# Antibody Fv variants against ribosomal protein eS12

The target is small ribosomal subunit protein eS12 from Caenorhabditis elegans.

Target sequence: MSDAGGDVQVAPAAVAQGPMDKEGALRAVLRAAHHADGLAKGLHETCKALDKREAHFCVLAENCDEPQYVKLVETLCAEHQIPLIKVADKKIIGEYCGLCKYDKEGKARKVVGCSSAVVTNWGNEEQGRAILTDYFASKN

Starting Fv, numbered sequentially along each chain: VH: EVQLVESGGGLVQPGGSLRLSCAASGFDFDEYNMNWVRQAPGKGLEWVSWIESIEDTTYYADSVKGRFTISRDNAKNSLSLQMNSLRDEDTAVYYCARDASDADLFGMAVWGQGTTVTVSS VL: DIQMTQSPSSVSASVGDRVTITCRASQGIEIMVAWYQQKPGKAPKFLIYAAFLIKSGVPSRFSGSGSGTDFTLTISSLQPEDFATYYCLQSDKFPLTFGGGTKVEIK

This is the structural model for those sequences.
């Protein structure tokens, strides 16, 4: 199944039961990890989790404009052989790490950006985990 | 252009009051935590106060607790410091400083030019 | 409150010299240290965050190191424009606290 990350398709609104793509798998896994207290957020926690070899994978924002920060995270992931997946915007990571307020409809508001995060506990997200695991295996 | 511009400094007698303002431009003000930092003549930097982006939480240095009140008006892109019961030791240049936009960048990343407060009898 | 003890209070050095400035925290703060440069009459400039990461746009002759309680800012080859006062800042716990500053003078 091909990666839909090439902007060929606008994501369907309100599709709750559709096939899960890579981006949907990442969202589901990050939310599950967050609820399982298995999400190391930001530079300090990310570096600790990578050094302790507790990381299953790392997420890095493509719009981070600090070259030494980006180089550090990439180098640590490569050194510890931790899979790295990139997302377009640090606010995506911020939202899924819970660095935001939620309104009464459950929509995220006032999201603080977060340039990296590490999943240390997958939580209860079997479908998303399987998709991401296949993705990481294909990149080797 | 990201800018912070302080105003409201001046000469005031001990026991007096003064209100400092900081006008923010070039960024989404309500996404950022904000600080006041001061520097007495010939002395080092002293952190004064901090306010969360949505005005829920504030912290103060012990030297100013109970006398100073930090506040913000996100609709006007404005940060304020109300200073009451002023003392000679409050004489300083007062800087408005924005925290980094990213939870990963620990520090005050953007600073204003400062406004001078002189407390003198 | 966490005290940041910065040393030396001043240093006089020649262009090209290696200059080292230290800060010691009164308790462990992991990597929650920033370094600032301040020239006379100007606001501080953010140089280093997370103890060792150089802010974009800052010359590579500046470097930071340390973790826990002991932190160092190094200027590997001092330039005339590096005449300034340098401050460390801990941002691990409120109240935030600066070191006392180090004035760097070029002979």
């Amino acid at each position: 199944m091909s990666d839909a990350g090439g902007d060929v398709q606008v994501a369907p609104a309100a599709v709750a039961q559709g096939p899960m793509d890579k981006e949907g798998a990442l969202r589901a896994v990050l939310r599950a990890a967050h609820h399982a207290d298995g999400l190391a957020k930001g530079l300090h926690e990310t570096c600790k989790a990578l050094d302790k070899r507790e990381a299953h994978f790392c997420v890095l924002a493509e719009n981070c404009d600090e070259p030494q920060y980006v180089k550090l995270v990439e180098t640590l992931c490569a050194e510890h052989q931790i899979p790295l997946i990139k997302v377009a915007d640090k606010k995506i990571i911020g939202e899924y790490c819970g660095l935001c307020k939620y309104d009464k409809e459950g929509k995220a508001r006032k999201v603080v950006g977060c340039s990296s995060a590490v999943v240390t506990n997958w939580g209860n997200e079997e479908q998303g985990r399987a998709i991401l695991t296949d993705y990481f295996a294909s990149k080797n | 252009e990201v800018q912070l511009v302080e105003s409201g400094g001046g000469l005031v007698q001990p026991g007096g009051s003064l209100r400092l303002s900081c006008a923010a431009s070039g960024f989404d003000f309500d996404e950022y935590n904000m600080n006041w930092v001061r520097q007495a003549p010939g002395k080092g930097l002293e952190w004064v106060s901090w306010i969360e982006s949505i005005e829920d939480t504030t912290y103060y240095a012990d030297s100013v607790k109970g006398r100073f009140t930090i506040s913000r008006d996100n609709a006007k892109n404005s940060l304020s410091l109300q200073m009451n019961s002023l003392r000679d030791e409050d004489t300083a240049v007062y800087y408005c400083a924005r925290d980094a936009s990213d939870a990963d960048l620990f520090g005050m990343a953007v600073w204003g030019q400062g406004t001078t407060v002189t407390v003198s009898s | 409150d966490i005290q940041m003890t910065q040393s030396p209070s001043s240093v006089s050095a020649s262009v090209g010299d290696r200059v080292t400035i230290t800060c010691r925290a009164s308790q462990g703060i992991e990597i929650m240290v920033a370094w600032y440069q301040q020239k006379p009459g100007k606001a501080p400039k953010f140089l280093i965050y997370a103890a060792f990461l150089i802010k974009s746009g800052v010359p590579s002759r500046f470097s930071g190191s340390g973790s826990g309680t002991d932190f160092t800012l190094t200027i590997s080859s001092l330039q005339p424009e590096d005449f300034a006062t340098y401050y460390c800042l801990q941002s691990d716990k409120f109240p935030l606290t600066f070191g006392g500053g180090t004035k760097v003078e070029i002979k």

All structures and binding outcomes here are computed, not measured.

## CDR-H1 and CDR-L1

The first variant is VH E31Q/VL E30R. VH E31 starts in a salt bridge with target K91, while VL E30 pairs with target K48 and hydrogen-bonds to H44. The two swaps push predicted binding downward. VH Q31 reaches the target backbone at V111 and G113, and VL R30 pairs with target D51 but sits near the positive K48. Charge repulsion may contribute, though neither swap is isolated.

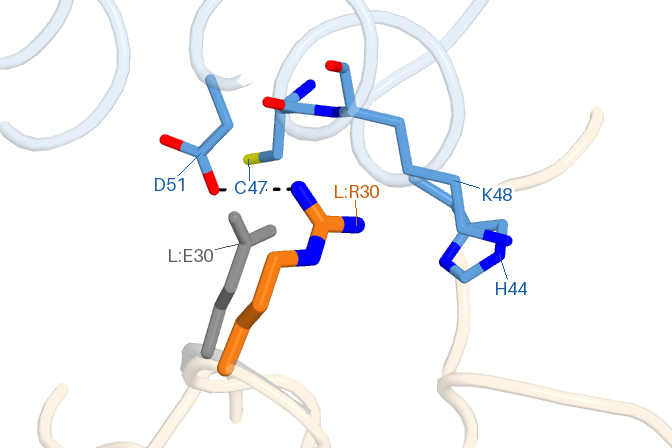
VL E30R near target H44, C47, K48 and D51, with the old binder overlaid on the new pose, the old side chain gray, the new one orange and target residues blue. Each close-up shows one of several predicted models, with close polar atoms joined by dashes; the text follows the consensus of the predictions, so the two can differ.

## CDR-H3 and the neighbouring VL loops

In VH A103S/VL F52E/VL I54L, the original alanine shares a backbone hydrogen bond with target G113, the phenylalanine rests on target L72, and the isoleucine contacts target Q68. Following these swaps, the Fv is predicted to bind more weakly. The pose shifts, VH S103 bonds to target D3, K41 and G42, and VL E52 only grazes target Q68. Losing hydrophobic cover on target L72 is one possible cause. The starting design stays.

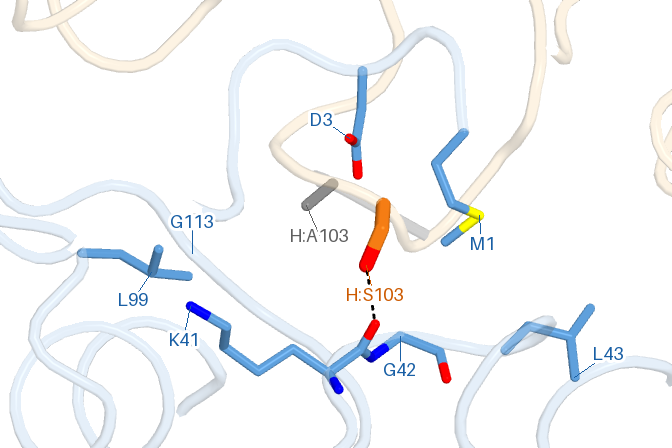
VH A103S with target D3, K41, G42 and G113.

VH D102E/VH F106L/VL S91T changes an aspartate that contacts target C114 and S115, plus two residues with no stable target contact. Introduced into the starting design, it produces a gain in modelled binding. VH E102 forms a salt bridge with target K90, VH L106 settles against target L43 and Y69, and VL T91 brushes target H44. The longer acid and the added hydrophobic contact may both help. All three swaps carry forward.

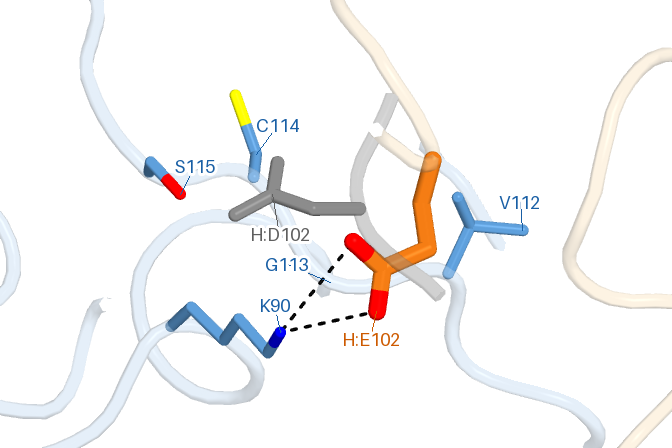
VH D102E with target K90 and V112 through S115.

VH A103Y/VL T91Q replaces an alanine lying against target C114 and a threonine at the edge of target H44. Basically, the pair pushes predicted binding downward. VH Y103 spreads over target K41, G42, L99 and C114, while VL Q91 makes no lasting contact. Next door, VH D104 loses its hold on target G42 and L43, suggesting that the ring displaces it.

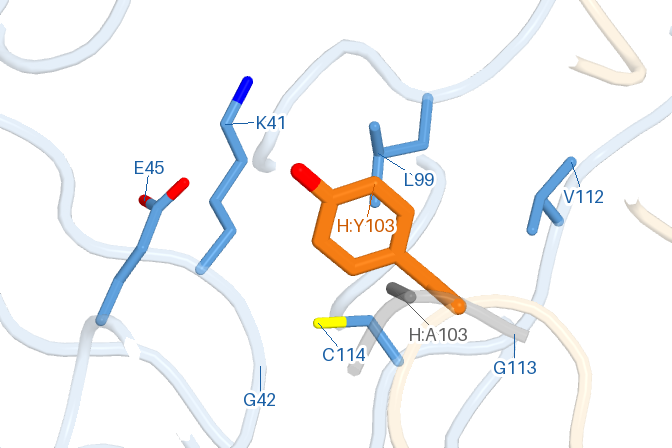
VH A103Y among target K41, G42, L99 and C114.

Before VL I54L/VL T91V, the isoleucine's backbone bonds to target Q68 and the threonine skims target H44. After the swaps, the Fv is expected to bind about as strongly as before. Both contacts persist, probably because neither demands a particular side chain. Ties such as this are not carried forward.

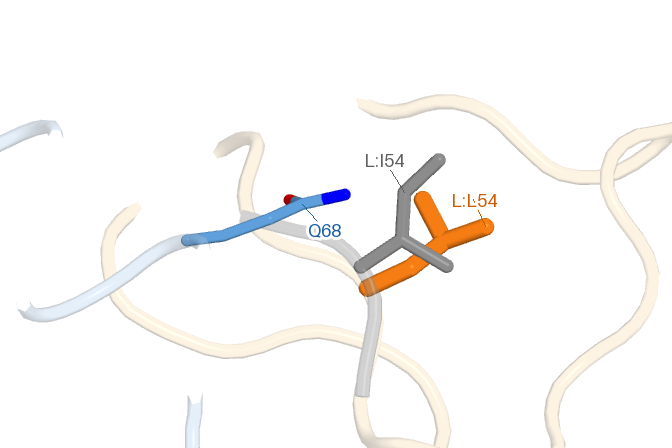
VL I54L beside target Q68.

VL T91Y alone puts a ring in place of that threonine by target H44. In the best design so far, it produces essentially no net change in computed binding. VL Y91 finds no steady partner, so this side chain seems to contribute little.

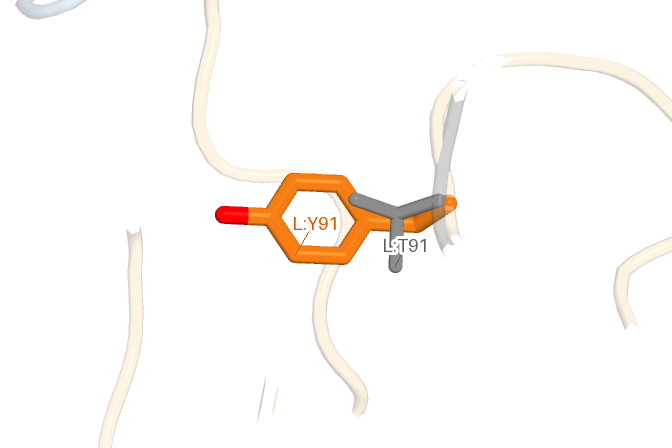
VL T91Y, with the old binder overlaid on the new pose and no target residue near enough to draw.

## CDR-H1 near target K91 and V112

VH E31D/VL S56H shortens the acid paired with target K91 and replaces a serine that bonds to target E66 through both backbone and side chain. Predicted binding hardly moves. VH D31 keeps the salt bridge and VL H56 keeps the backbone bond, which may explain the tie.

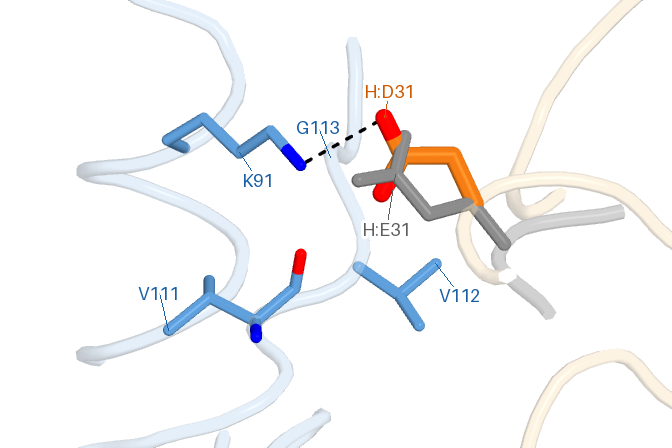
VH E31D with target K91, V111, V112 and G113.

VH E31Q on its own removes the charge that pairs with target K91. Following this swap, the Fv is predicted to bind more strongly. VH Q31 hydrogen-bonds to the target backbone at V111 and G113 and lies against V112. An amide can donate hydrogen bonds where a carboxylate cannot, and these appear to be worth more than the salt bridge. The swap is kept.

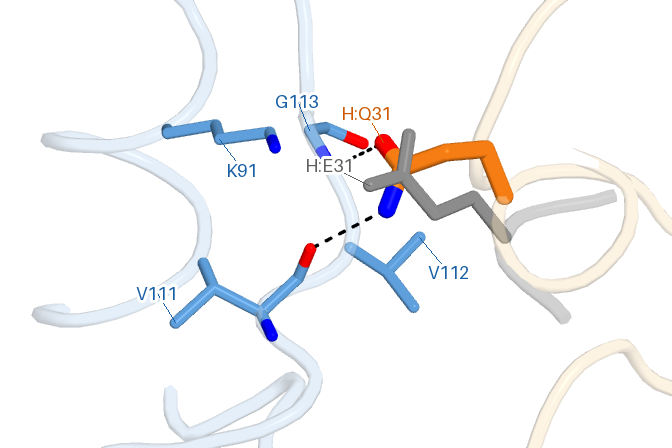
VH E31Q with target K91, V111, V112 and G113.

VH Q31D exchanges that backbone-binding amide for a short acid. Introduced into the best design so far, it produces a loss in predicted binding. VH D31 pairs with target K91 and gives up the V111 to G113 stretch, supporting the idea that this stretch is the more useful partner.

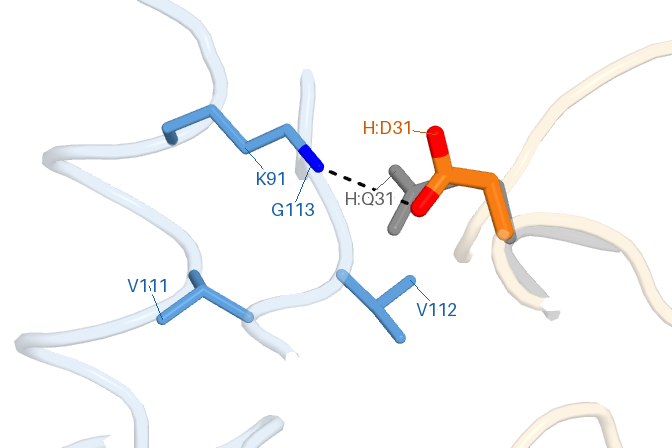
VH Q31D with target K91, V111, V112 and G113.

## CDR-H2 and the CDR-L2 region

In VH S53F/VH I54E/VL A50Y, the outgoing isoleucine sits on target C100 and V112. The serine only grazes target V112, as the alanine does target L43 and L72. Together, the swaps push modelled binding sharply downward. VH F53 meets target V112, VH E54 pairs with target K101, and VL Y50 presses on target L43, H44, C47 and L72. Meanwhile, VH Q31 and VH D104 lose their bonds to the target backbone at G113 and H44 respectively, so the added bulk may disturb the existing fit.

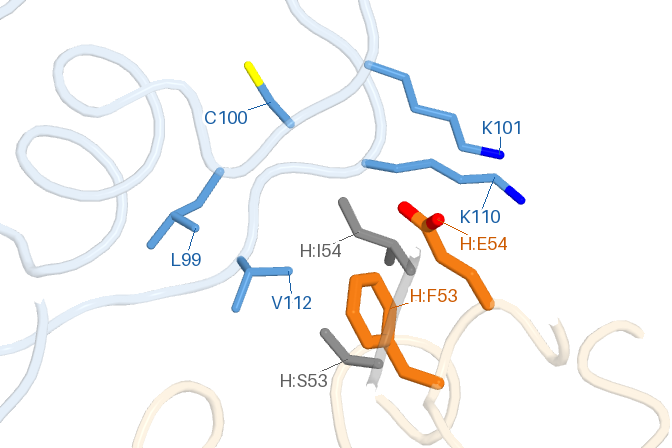
VH S53F/VH I54E with target C100, K101 and V112.

VH I54W/VL Y49V replaces the same isoleucine and a framework tyrosine bonded to target E66. With both swaps, the Fv is expected to bind about as well as before. VH W54 lies against target K110 and bonds to its backbone, while VL V49 has no stable contact. A gain may offset a loss, or both may be minor.

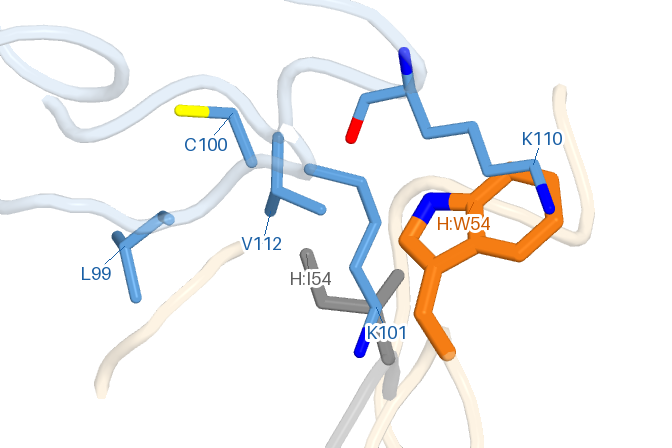
VH I54W with target C100, K110 and V112.

## CDR-H3 near target L43 and Y69

VH L105H/VH L106I/VL F52Y alters VH L106, which rests on target L43 and Y69, and two residues in glancing contact with target H44 and Q68. Placed in the best design so far, it produces no clear change in computed binding. VH I106 retains target L43, and the other two remain peripheral. A similar aliphatic side chain seems to suffice at VH 106.

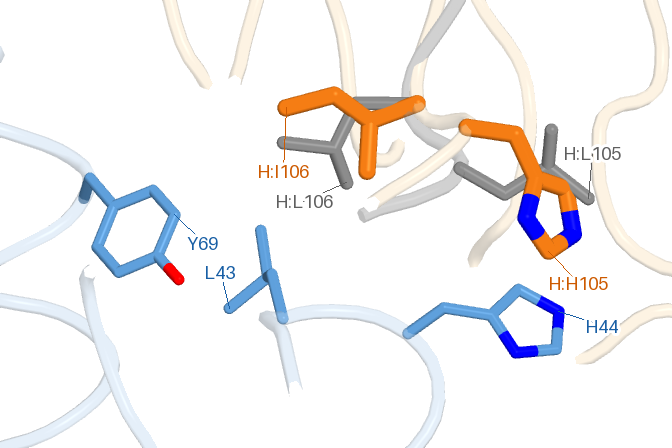
VH L105H/VH L106I with target L43, H44 and Y69.

VH D104W/VL F52L removes an aspartate that hydrogen-bonds to target Y69 and the backbone of L43 and H44, along with a phenylalanine that skims target Q68. This pair drives predicted binding far downward. VH W104 lies across target K41, G42, H44, L99 and C114, bonding to the K41 backbone instead, and VL L52 makes no steady contact. The likely cost is losing a compact hydrogen-bond acceptor at the start of a target helix, though the swaps are not separated.

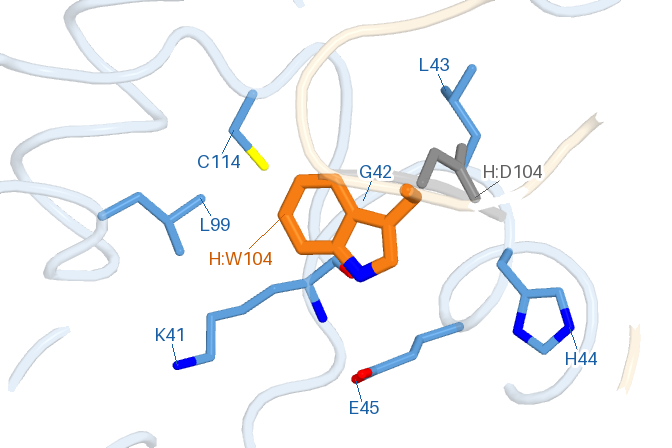
VH D104W among target K41, G42, L43, H44, L99 and C114.

## VL loops near target K48 and D51

In VH Q31D/VL E30R/VL I31F, the outgoing glutamine holds the target backbone at V111 and G113, the glutamate now sits near the negative target D51, and the isoleucine touches target C47. Following these swaps, the Fv is predicted to bind much more weakly. VH D31 pairs with target K91, VL R30 pairs with target D51 near K48, and VL F31 contacts target L43, C47 and L72. VH Q31D is already unfavorable alone; the contacts do not clearly explain the larger drop.

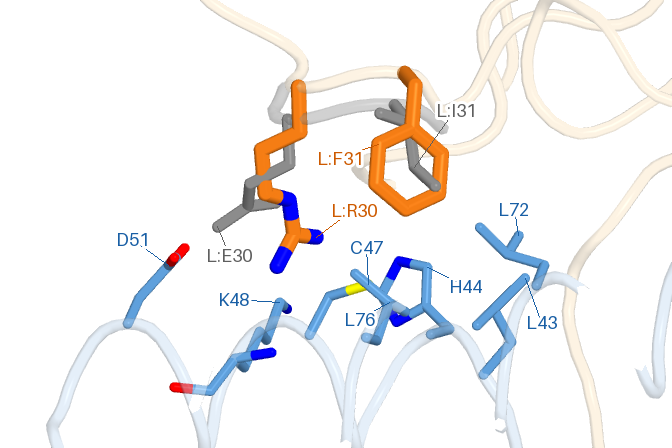
VL E30R/VL I31F with target L43, C47, K48, D51 and L72.

VL E30R/VL K93E reverses two charges that each face their own kind, the glutamate near target D51 and the lysine near target K48. Introduced into the best design so far, it produces a gain in predicted binding and is kept. VL R30 forms a salt bridge with target D51 and lies along C47 and K48, while VL E93 only brushes target H44 and K48. Both earlier variants with VL R30 retain VL K93, so removing that positive charge may let the arginine pay off, although those variants also differ elsewhere.

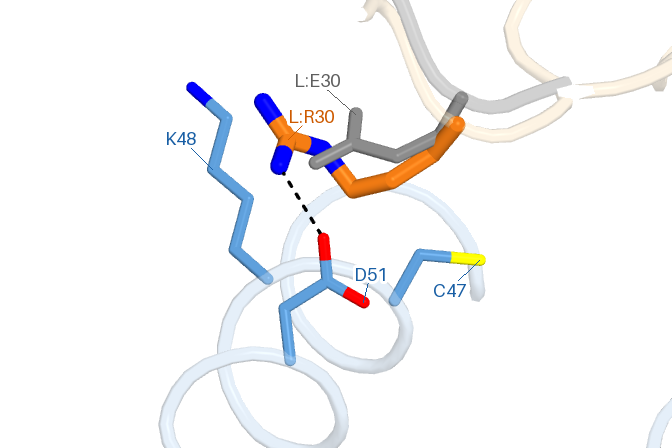
VL E30R with target C47, K48 and D51.

## The whole interface

The best design overall carries VH E31Q/D102E/F106L and VL E30R/S91T/K93E, and its predicted binding is far better than that of the start.

Final sequence: VH: EVQLVESGGGLVQPGGSLRLSCAASGFDFDQYNMNWVRQAPGKGLEWVSWIESIEDTTYYADSVKGRFTISRDNAKNSLSLQMNSLRDEDTAVYYCARDASEADLLGMAVWGQGTTVTVSS VL: DIQMTQSPSSVSASVGDRVTITCRASQGIRIMVAWYQQKPGKAPKFLIYAAFLIKSGVPSRFSGSGSGTDFTLTISSLQPEDFATYYCLQTDEFPLTFGGGTKVEIK

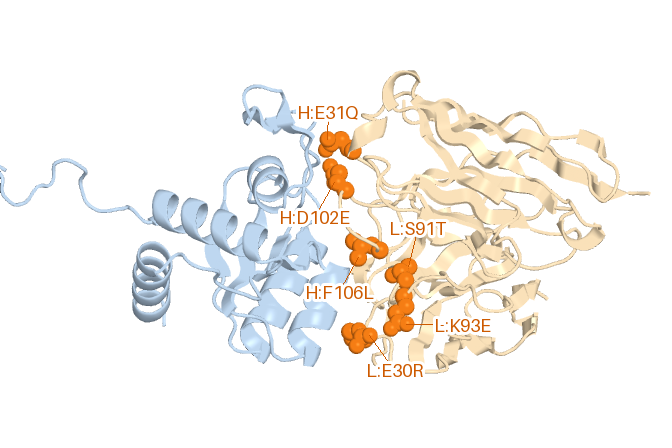
The final complex, with the target pale blue, the binder pale orange and side chains that differ from the start as orange spheres.

The predictions favor a binder that hydrogen-bonds to the target's backbone, with an aspartate at VH 104 for target L43 and H44 and a glutamine at VH 31 for target V111 and G113. The glutamine has the clearest support, because single swaps test it. Hydrophobic contact comes from aliphatic side chains: VH 106 and VL 53 around target L43, Y69 and L72, and VH 54 on target C100 and V112.

The favored charges, each tested only in combination, are a glutamate at VH 102 for target K90 and an arginine at VL 30 for target D51, accompanied by an acid at VL 93. VL 91 accepts threonine, valine or tyrosine. The predictions argue against an acid at VH 31 and, less directly, against large rings at VH 53, VH 103, VH 104, VL 31 and VL 50, where variants gain new contacts yet lose modelled binding.